# Reading a minibinder's interface with a hydrogenase maturation protease

The target, a hydrogenase maturation protease from Alphaproteobacteria: MAAGTLLIGYGNPGRGDDGLGPALARRIAARELPGVTVEIDYQLTVEHALLIASAATVVFADAALDADQPFYFRAIEEAGGQSLGSHSVSPPDALALARLLFGARTRGFVLGLRGACFGEMAEGLSPTALRSLAAAESFFLGWHEAEGQGLPISG

The starting design, an 81-residue minibinder: QRVRIREPPPGYISPRRRELLKKIAERAMEKLDDNDLDPEYRERLFAVLEQLLQYFADSGDDEFLIELIEEFLEELRRRRQ

Predicted structure:
Amino acid sequence: MAAGTLLIGYGNPGRGDDGLGPALARRIAARELPGVTVEIDYQLTVEHALLIASAATVVFADAALDADQPFYFRAIEEAGGQSLGSHSVSPPDALALARLLFGARTRGFVLGLRGACFGEMAEGLSPTALRSLAAAESFFLGWHEAEGQGLPISG
Amino acid sequence: QRVRIREPPPGYISPRRRELLKKIAERAMEKLDDNDLDPEYRERLFAVLEQLLQYFADSGDDEFLIELIEEFLEELRRRRQ
């Protein structure tokens, strides 16, 4: 039965701020929150559909290009799957696959974290990314607490 | 918004990841065996199996799974005659 929240943080930590998704996921994993499962990867893949199907809610955390705010949080409204079979899997694709293969009714959200420096730095997060990370972590904690109480929340 | 291209993962597939990928492939093949499957879903599942073949070919690992998927796809083409 589907229960709890799955947080998938993805990106390449070796390419500057592309490590934001993994960085957020690591911080959330360290808090050991009840009802939260954390997955970290370089990119989304088709096998994530199996993990997604086991959760009531999935949050896809990734670095965002050209964002005006430290982060954004958006529900995935509809219909992925048109890009299945391509080199990259998007959050709507992963969710659609979970639905298709396993009958999943998982709610999906994208948590995009503002970055500034991608691939131009050796490793590590920029000052902008560090601020985005802190803000997104604080948001996720509040959102998760509100979900446990049945209160609606959006970022 | 600019597109960010990520390099494919290294060729190594961990035992855990391999088991997850095998389950996905088996479930997709099981669904494709259903003659009443919606054509749109059929096309999507076919694409998933092709993606898995490419992924395993790039890794150079799991030849058995590759052969299983390839034989299944060949049989499926024969049945669509």

The site centres on a nonpolar surface formed by target V46, L50, L97, L100, L101 and F102, bordered by acidic E39 and E47 and a loop spanning G81 to V89. The starting binder lays helices 1 and 2 across it, while its N-terminal loop reaches toward target D18 and D62.

All structures and binding changes here are predicted and scored by computer, not measured in a lab. Each mutant is built from, and compared with, the reference, meaning the best design so far.

## The N-terminal loop and the start of helix 1

What does R4->H do in the binder's N-terminal loop? Predicted binding is about the same, and the reference stays. Binder R4 forms salt bridges with target D18 and D62, hydrogen-bonds to the A63 backbone and rests against L65. Histidine, shorter and mostly neutral, keeps no lasting contact. The pose shifts, and binder R17 loses its salt bridge to target D41, all at no evident cost.

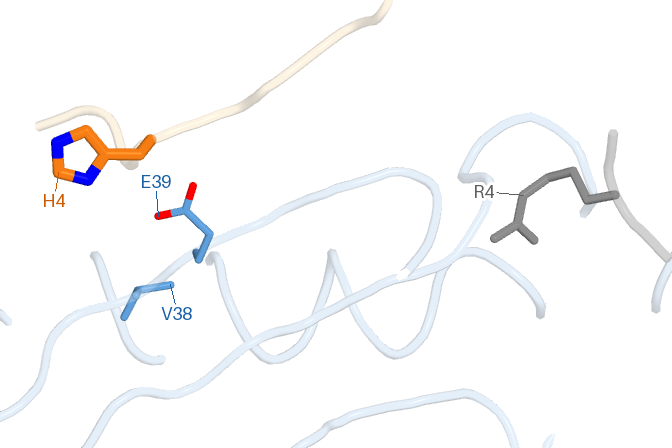
R4->H near target V38 and E39, with the old binder laid onto the new pose; close-ups show the old side chain in gray, the new in orange and target residues in blue. Only one of the repeated predictions is pictured each time, with dashes for its possible hydrogen bonds; the text follows the consensus of the predictions, so the two can differ.

What if the charge is reversed and a nearby proline replaced, as in R4->E/P9->E? The mutant ties with the reference by the score and is not kept. Neither glutamate settles on the target, so R4's contacts and P9's faint touch on target Q43 disappear. In the shifted pose, binder R6 loses its salt bridges to target D18 and D62, while binder P8 comes to lie on target Y42. The loop's charge pairs appear dispensable.

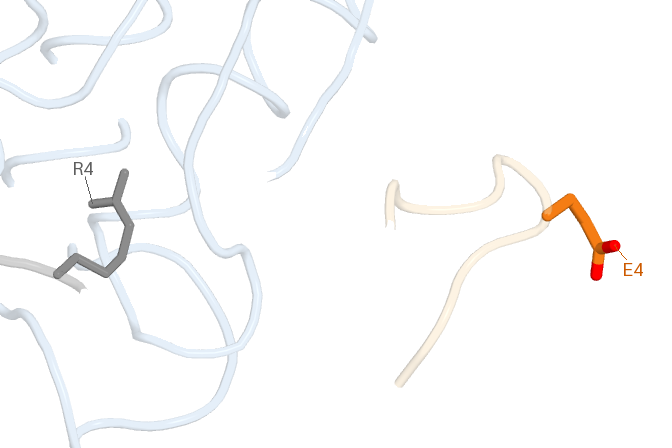
R4->E, with the old binder laid onto the new pose and no target residue near enough to draw.

How does R16->Q fare in helix 1? It is predicted to weaken binding and is set aside. Binder R16 forms a salt bridge with target E39, and with glutamine the binder cannot be placed reliably. Glutamine can donate hydrogen bonds, but it lacks the charge and reach that this pairing probably requires.

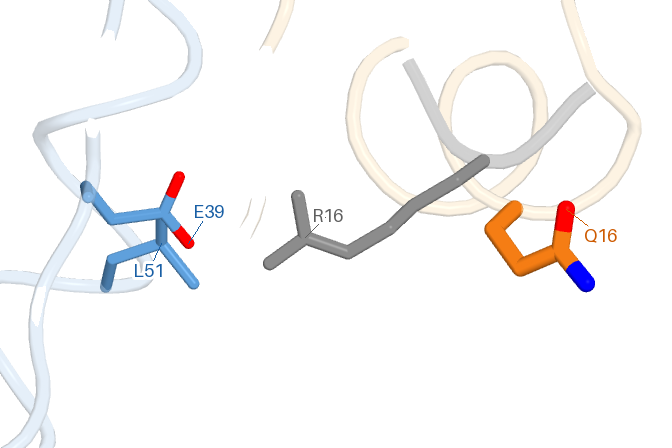
R16->Q beside target E39 and L51.

## Around the helices and their edges

Does an added negative charge in helix 2, Q54->E, matter? Predicted binding hardly changes, so Q54 remains. Neither side chain holds a steady contact with the target, which fits a position outside the interface.

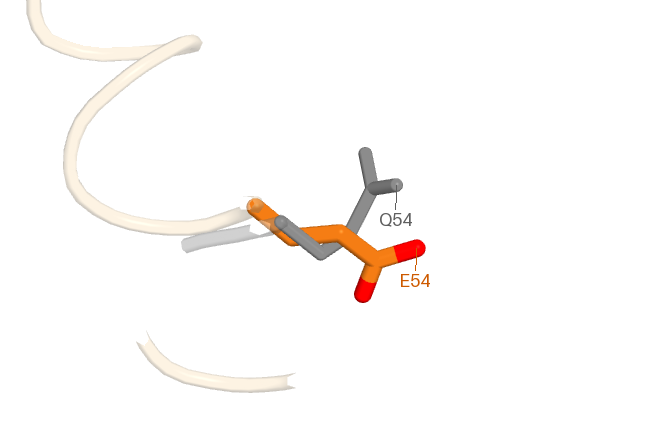
Q54->E, with the old binder overlaid on the new pose and no target residue within drawing range.

Back in the loop, what comes of an aromatic ring, R4->Y? The mutant is level with the reference by the score and does not replace it. Tyrosine gives up the arginine's contacts with target D18, D62, A63 and L65 and finds no stable substitute. Histidine, glutamate and tyrosine all suggest that position 4 contributes little, however well connected it looks.

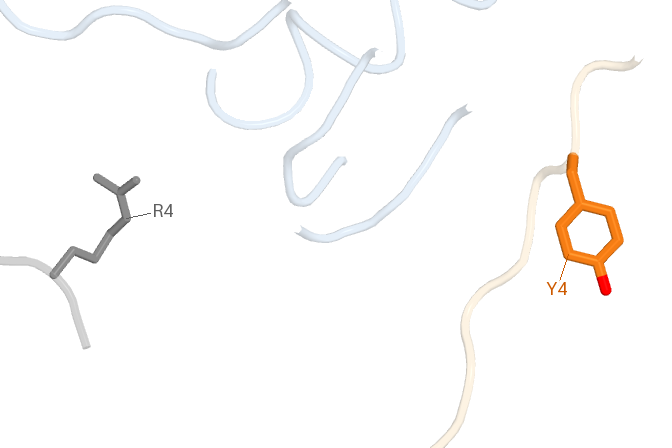
R4->Y, with the old binder superimposed on the new pose and no target residue close enough to show.

What happens when L45->I changes the branching of a helix 2 side chain? The predicted stability of the complex is essentially unchanged, and leucine stays. Binder L45 lies against target L100 and L101, whereas isoleucine reaches only L100. Retaining a nonpolar side chain of this size may be enough.

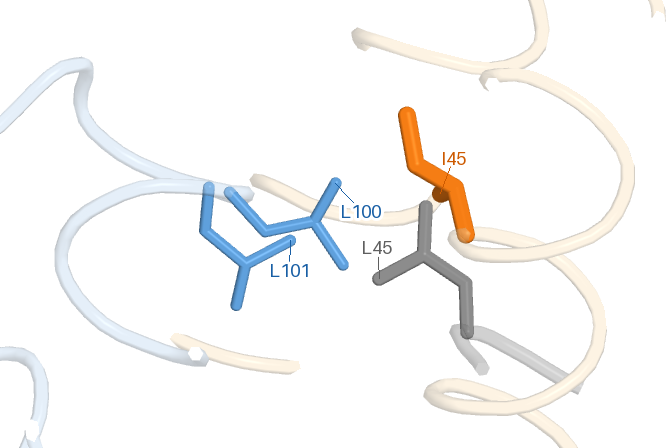
L45->I with target L100 and L101.

What about trimming both helices with R27->A/A47->G? Predicted binding holds about steady, and neither edit is carried forward. Binder R27 hydrogen-bonds to the backbone of target L101 and leans on L101 and F102. Alanine loses the bond but keeps the packing, so the bond seems optional. Binder position 47 only grazes the target loop, at G85 before and at L84 and G85 after.

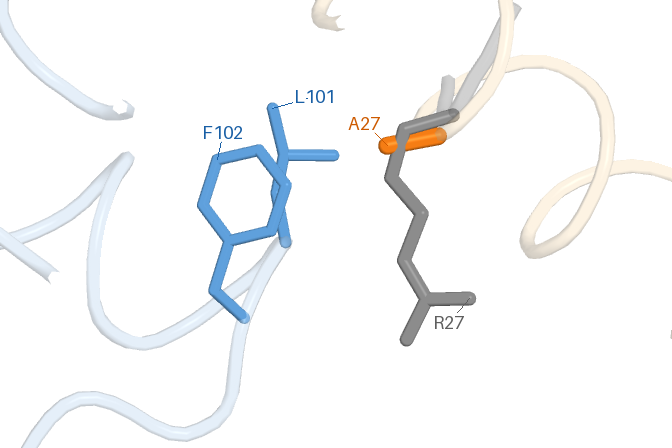
R27->A with target L101 and F102.

How does asparagine do in helix 1, as R16->N? This mutant is inferior by the score and is dropped. The salt bridge to target E39 is no longer possible, and no dependable pose emerges. Both neutral amides give the same result, supporting the inference that this position needs a long, positively charged side chain.

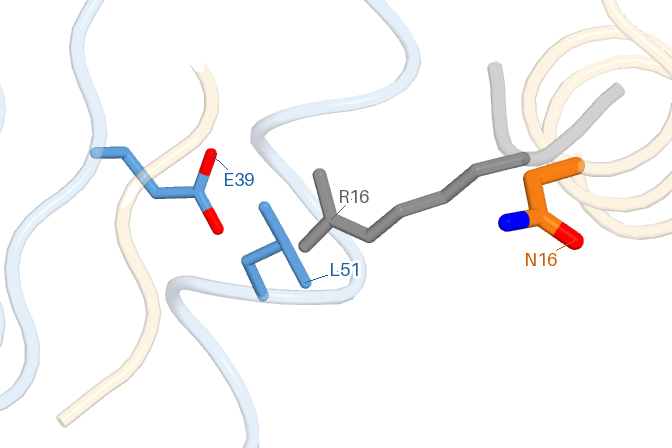
R16->N beside target E39 and L51.

## Where the helices cross the nonpolar surface and its rim

What follows from Y41->D, which trades a ring for a small acid in helix 2? Predicted binding is stronger, and the mutant becomes the reference. Binder residue 41 touches target L100 both before and after. The pose shifts, and binder R4 lets go of its bonds to target D18, D62 and A63. These contacts do not explain the gain.

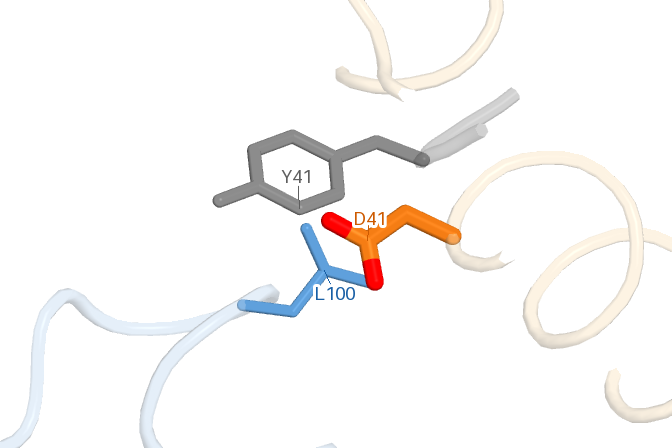
Y41->D next to target L100.

From there, what do the nonpolar helix 2 edits D41->I/R44->L do? They are predicted to destabilize the complex, so D41 and R44 stay. Isoleucine still meets target L100. Binder R44 hydrogen-bonds to the backbone of target G80 and lies along L97, whereas leucine contacts target G81 and L84. The binder also moves, and its L45 loses target L101. Either edit could be responsible, but extra nonpolar surface evidently does not guarantee a better fit.

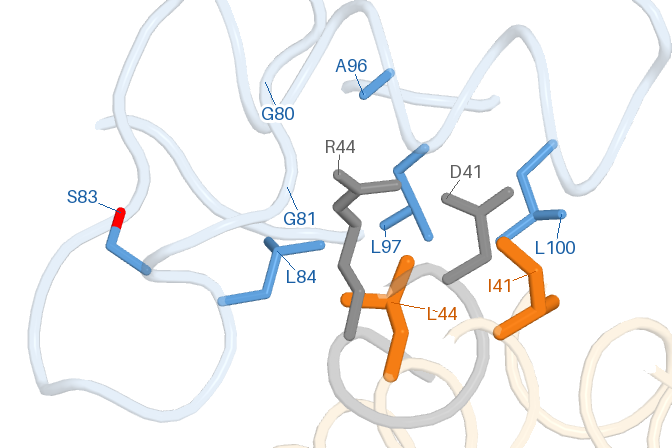
D41->I/R44->L among target G80, G81, L84, A96, L97 and L100.

How does helix 1 respond to R17->F? Predicted binding is much weaker, and the edit is discarded. Binder R17 both lies against target E47 and forms a salt bridge with it, while the mutant has no trustworthy placement. A phenyl ring cannot balance the acid's charge and might shield it from water, a plausible reason for so large a loss.

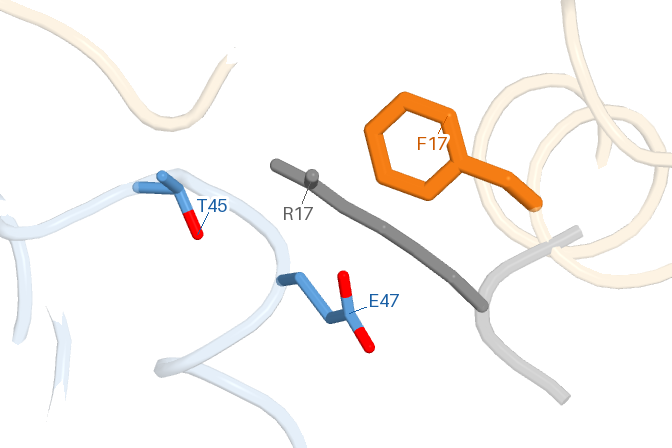
R17->F near target T45 and E47.

What results from I24->A/R44->E, with an edit in each helix? The mutant is far inferior by the score, and the reference stands. Binder I24 nestles against target E47, L101 and F102, and binder R44 engages target G80 and L97. The mutant's pose is too uncertain to read. Alanine may leave a gap, and glutamate may be repelled by nearby target D93, but the pair cannot separate these effects.

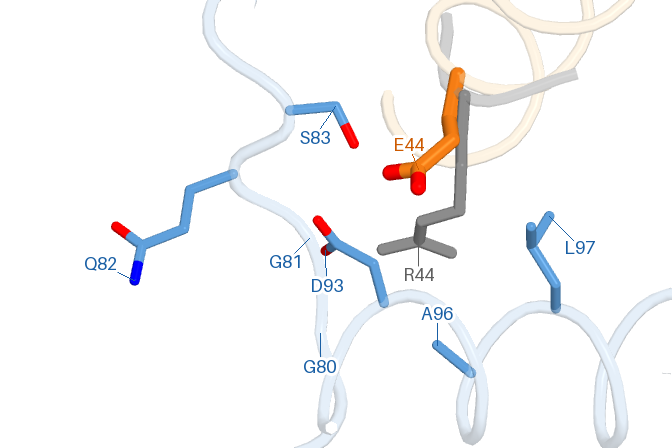
R44->E, with the mutant laid onto the earlier design's pose, near target G80, G81, D93, A96 and L97.

And R44->H on its own? It leaves predicted binding much as it was, so arginine is retained. In a shifted pose, histidine exchanges arginine's contacts with target G80 and L97 for a hydrogen bond to the G81 backbone and packing against G81 and L84. A full positive charge therefore seems unnecessary at binder position 44.

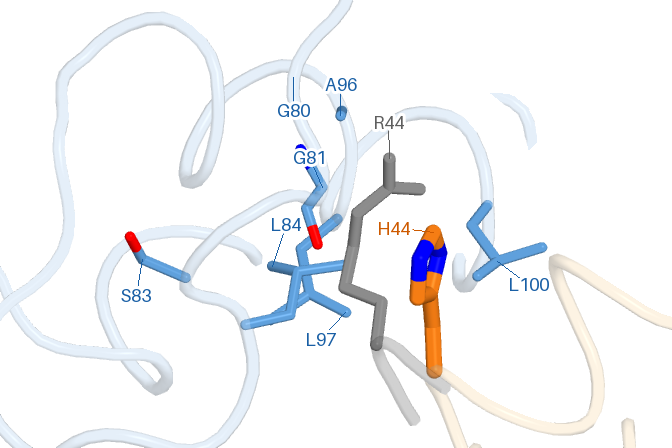
R44->H among target G80, G81, L84, A96, L97 and L100.

Further along helix 2, what is the effect of L52->I? The edit is predicted to strengthen binding and joins D41 in the reference. Leucine and isoleucine each only brush target V46, but binder V48, a turn away, gains contact with target L84. The new branching may adjust how the helix sits, although the direct contact offers little explanation.

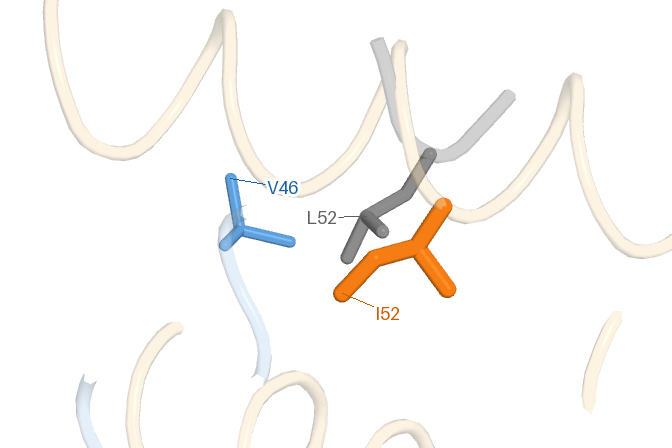
L52->I next to target V46.

What if a helix 1 side chain shrinks while one in helix 2 turns aromatic, as in I24->V/R44->F? This mutant is superior by the score, and both edits enter the reference. Valine keeps isoleucine's contact with target F102 but gives up E47 and L101. Binder R44, which by now rests only on target L97, gives way to a ring that fits against target G81, L84, D93, A96 and L97.

Elsewhere, binder A28 gains target L101, binder Q51 settles against target S86, and binder V48 moves from target L84 to V46. Filling the space between the target's loop and helix is a plausible source of the gain, though neither edit is tested alone.

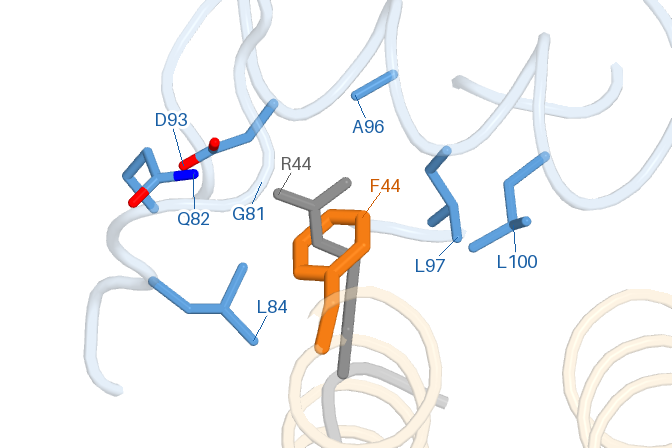
R44->F among target G81, Q82, L84, D93, A96, L97 and L100.

Does removing an acid from helix 2 with E40->A make a difference? Hardly any by the score, and E40 stays. The glutamate has no persistent partner on the target, and alanine merely skims target G81, as might be expected at the edge of an interface.

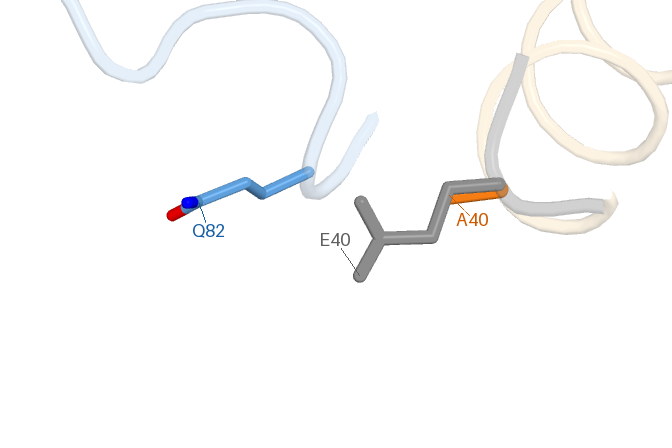
E40->A near target Q82.

What does a further trim in helix 1, V24->A, bring? It is predicted to weaken binding, so valine is kept. Binder V24 sits against target F102, while alanine scarcely reaches L101 and F102. Binder A28 also loses target L101, and binder Q51 loses its packing against target S86 and H87. With this edit isolated, it seems that some bulk at position 24 helps seat both helices.

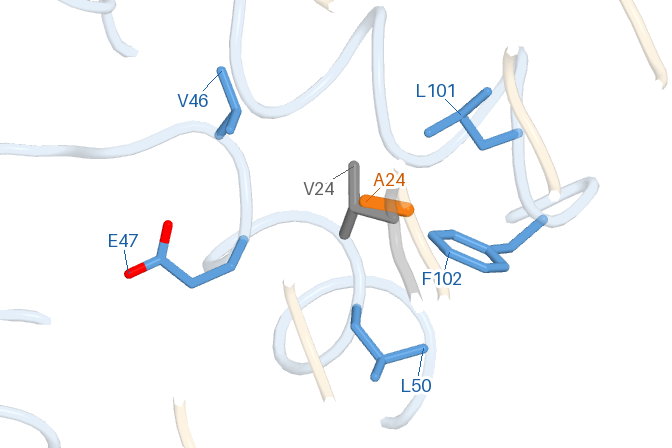
V24->A among target V46, E47, L50, L101 and F102.

## The interface as a whole

The best design carries I24->V/Y41->D/R44->F/L52->I. Its interface is modelled with confidence, and its predicted binding is far stronger than that of the starting design.

Its sequence: QRVRIREPPPGYISPRRRELLKKVAERAMEKLDDNDLDPEDREFLFAVLEQILQYFADSGDDEFLIELIEEFLEELRRRRQ

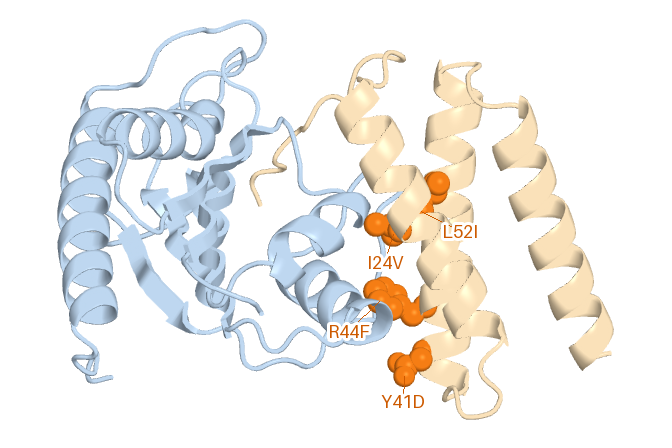
The final complex, with the target in pale blue, the binder in pale orange and the side chains that differ from the start as orange spheres.

Against this target, the predictions favor a pair of helices with a nonpolar face and positive charges at one edge. On helix 1, binder R16 and R17 pair with target E39 and E47, and every replacement tried is predicted to weaken binding. Binder position 24 suits a branched nonpolar side chain against target F102, with binder L20, L21 and A28 extending the contact surface.

On helix 2, the favored arrangement puts phenylalanine at 44, tested only alongside V24, between target L84 and L97. Binder L45, V48 and I52 supply aliphatic side chains for target L100, L101, L97 and V46. Aspartate is preferred to tyrosine at binder position 41, for unclear reasons. Binder Q51 and Y55 hydrogen-bond to the backbone of the target's G85 to S88 stretch, though no edit tests their importance.

The predictions argue against neutral amides at binder position 16, phenylalanine at 17 and alanine at 24, and against the combinations D41->I/R44->L and I24->A/R44->E. They are largely indifferent to the edits tried at binder positions 4, 9, 27, 40, 47 and 54, so they favor attention to the arginines at 16 and 17 and to the fit of the nonpolar face.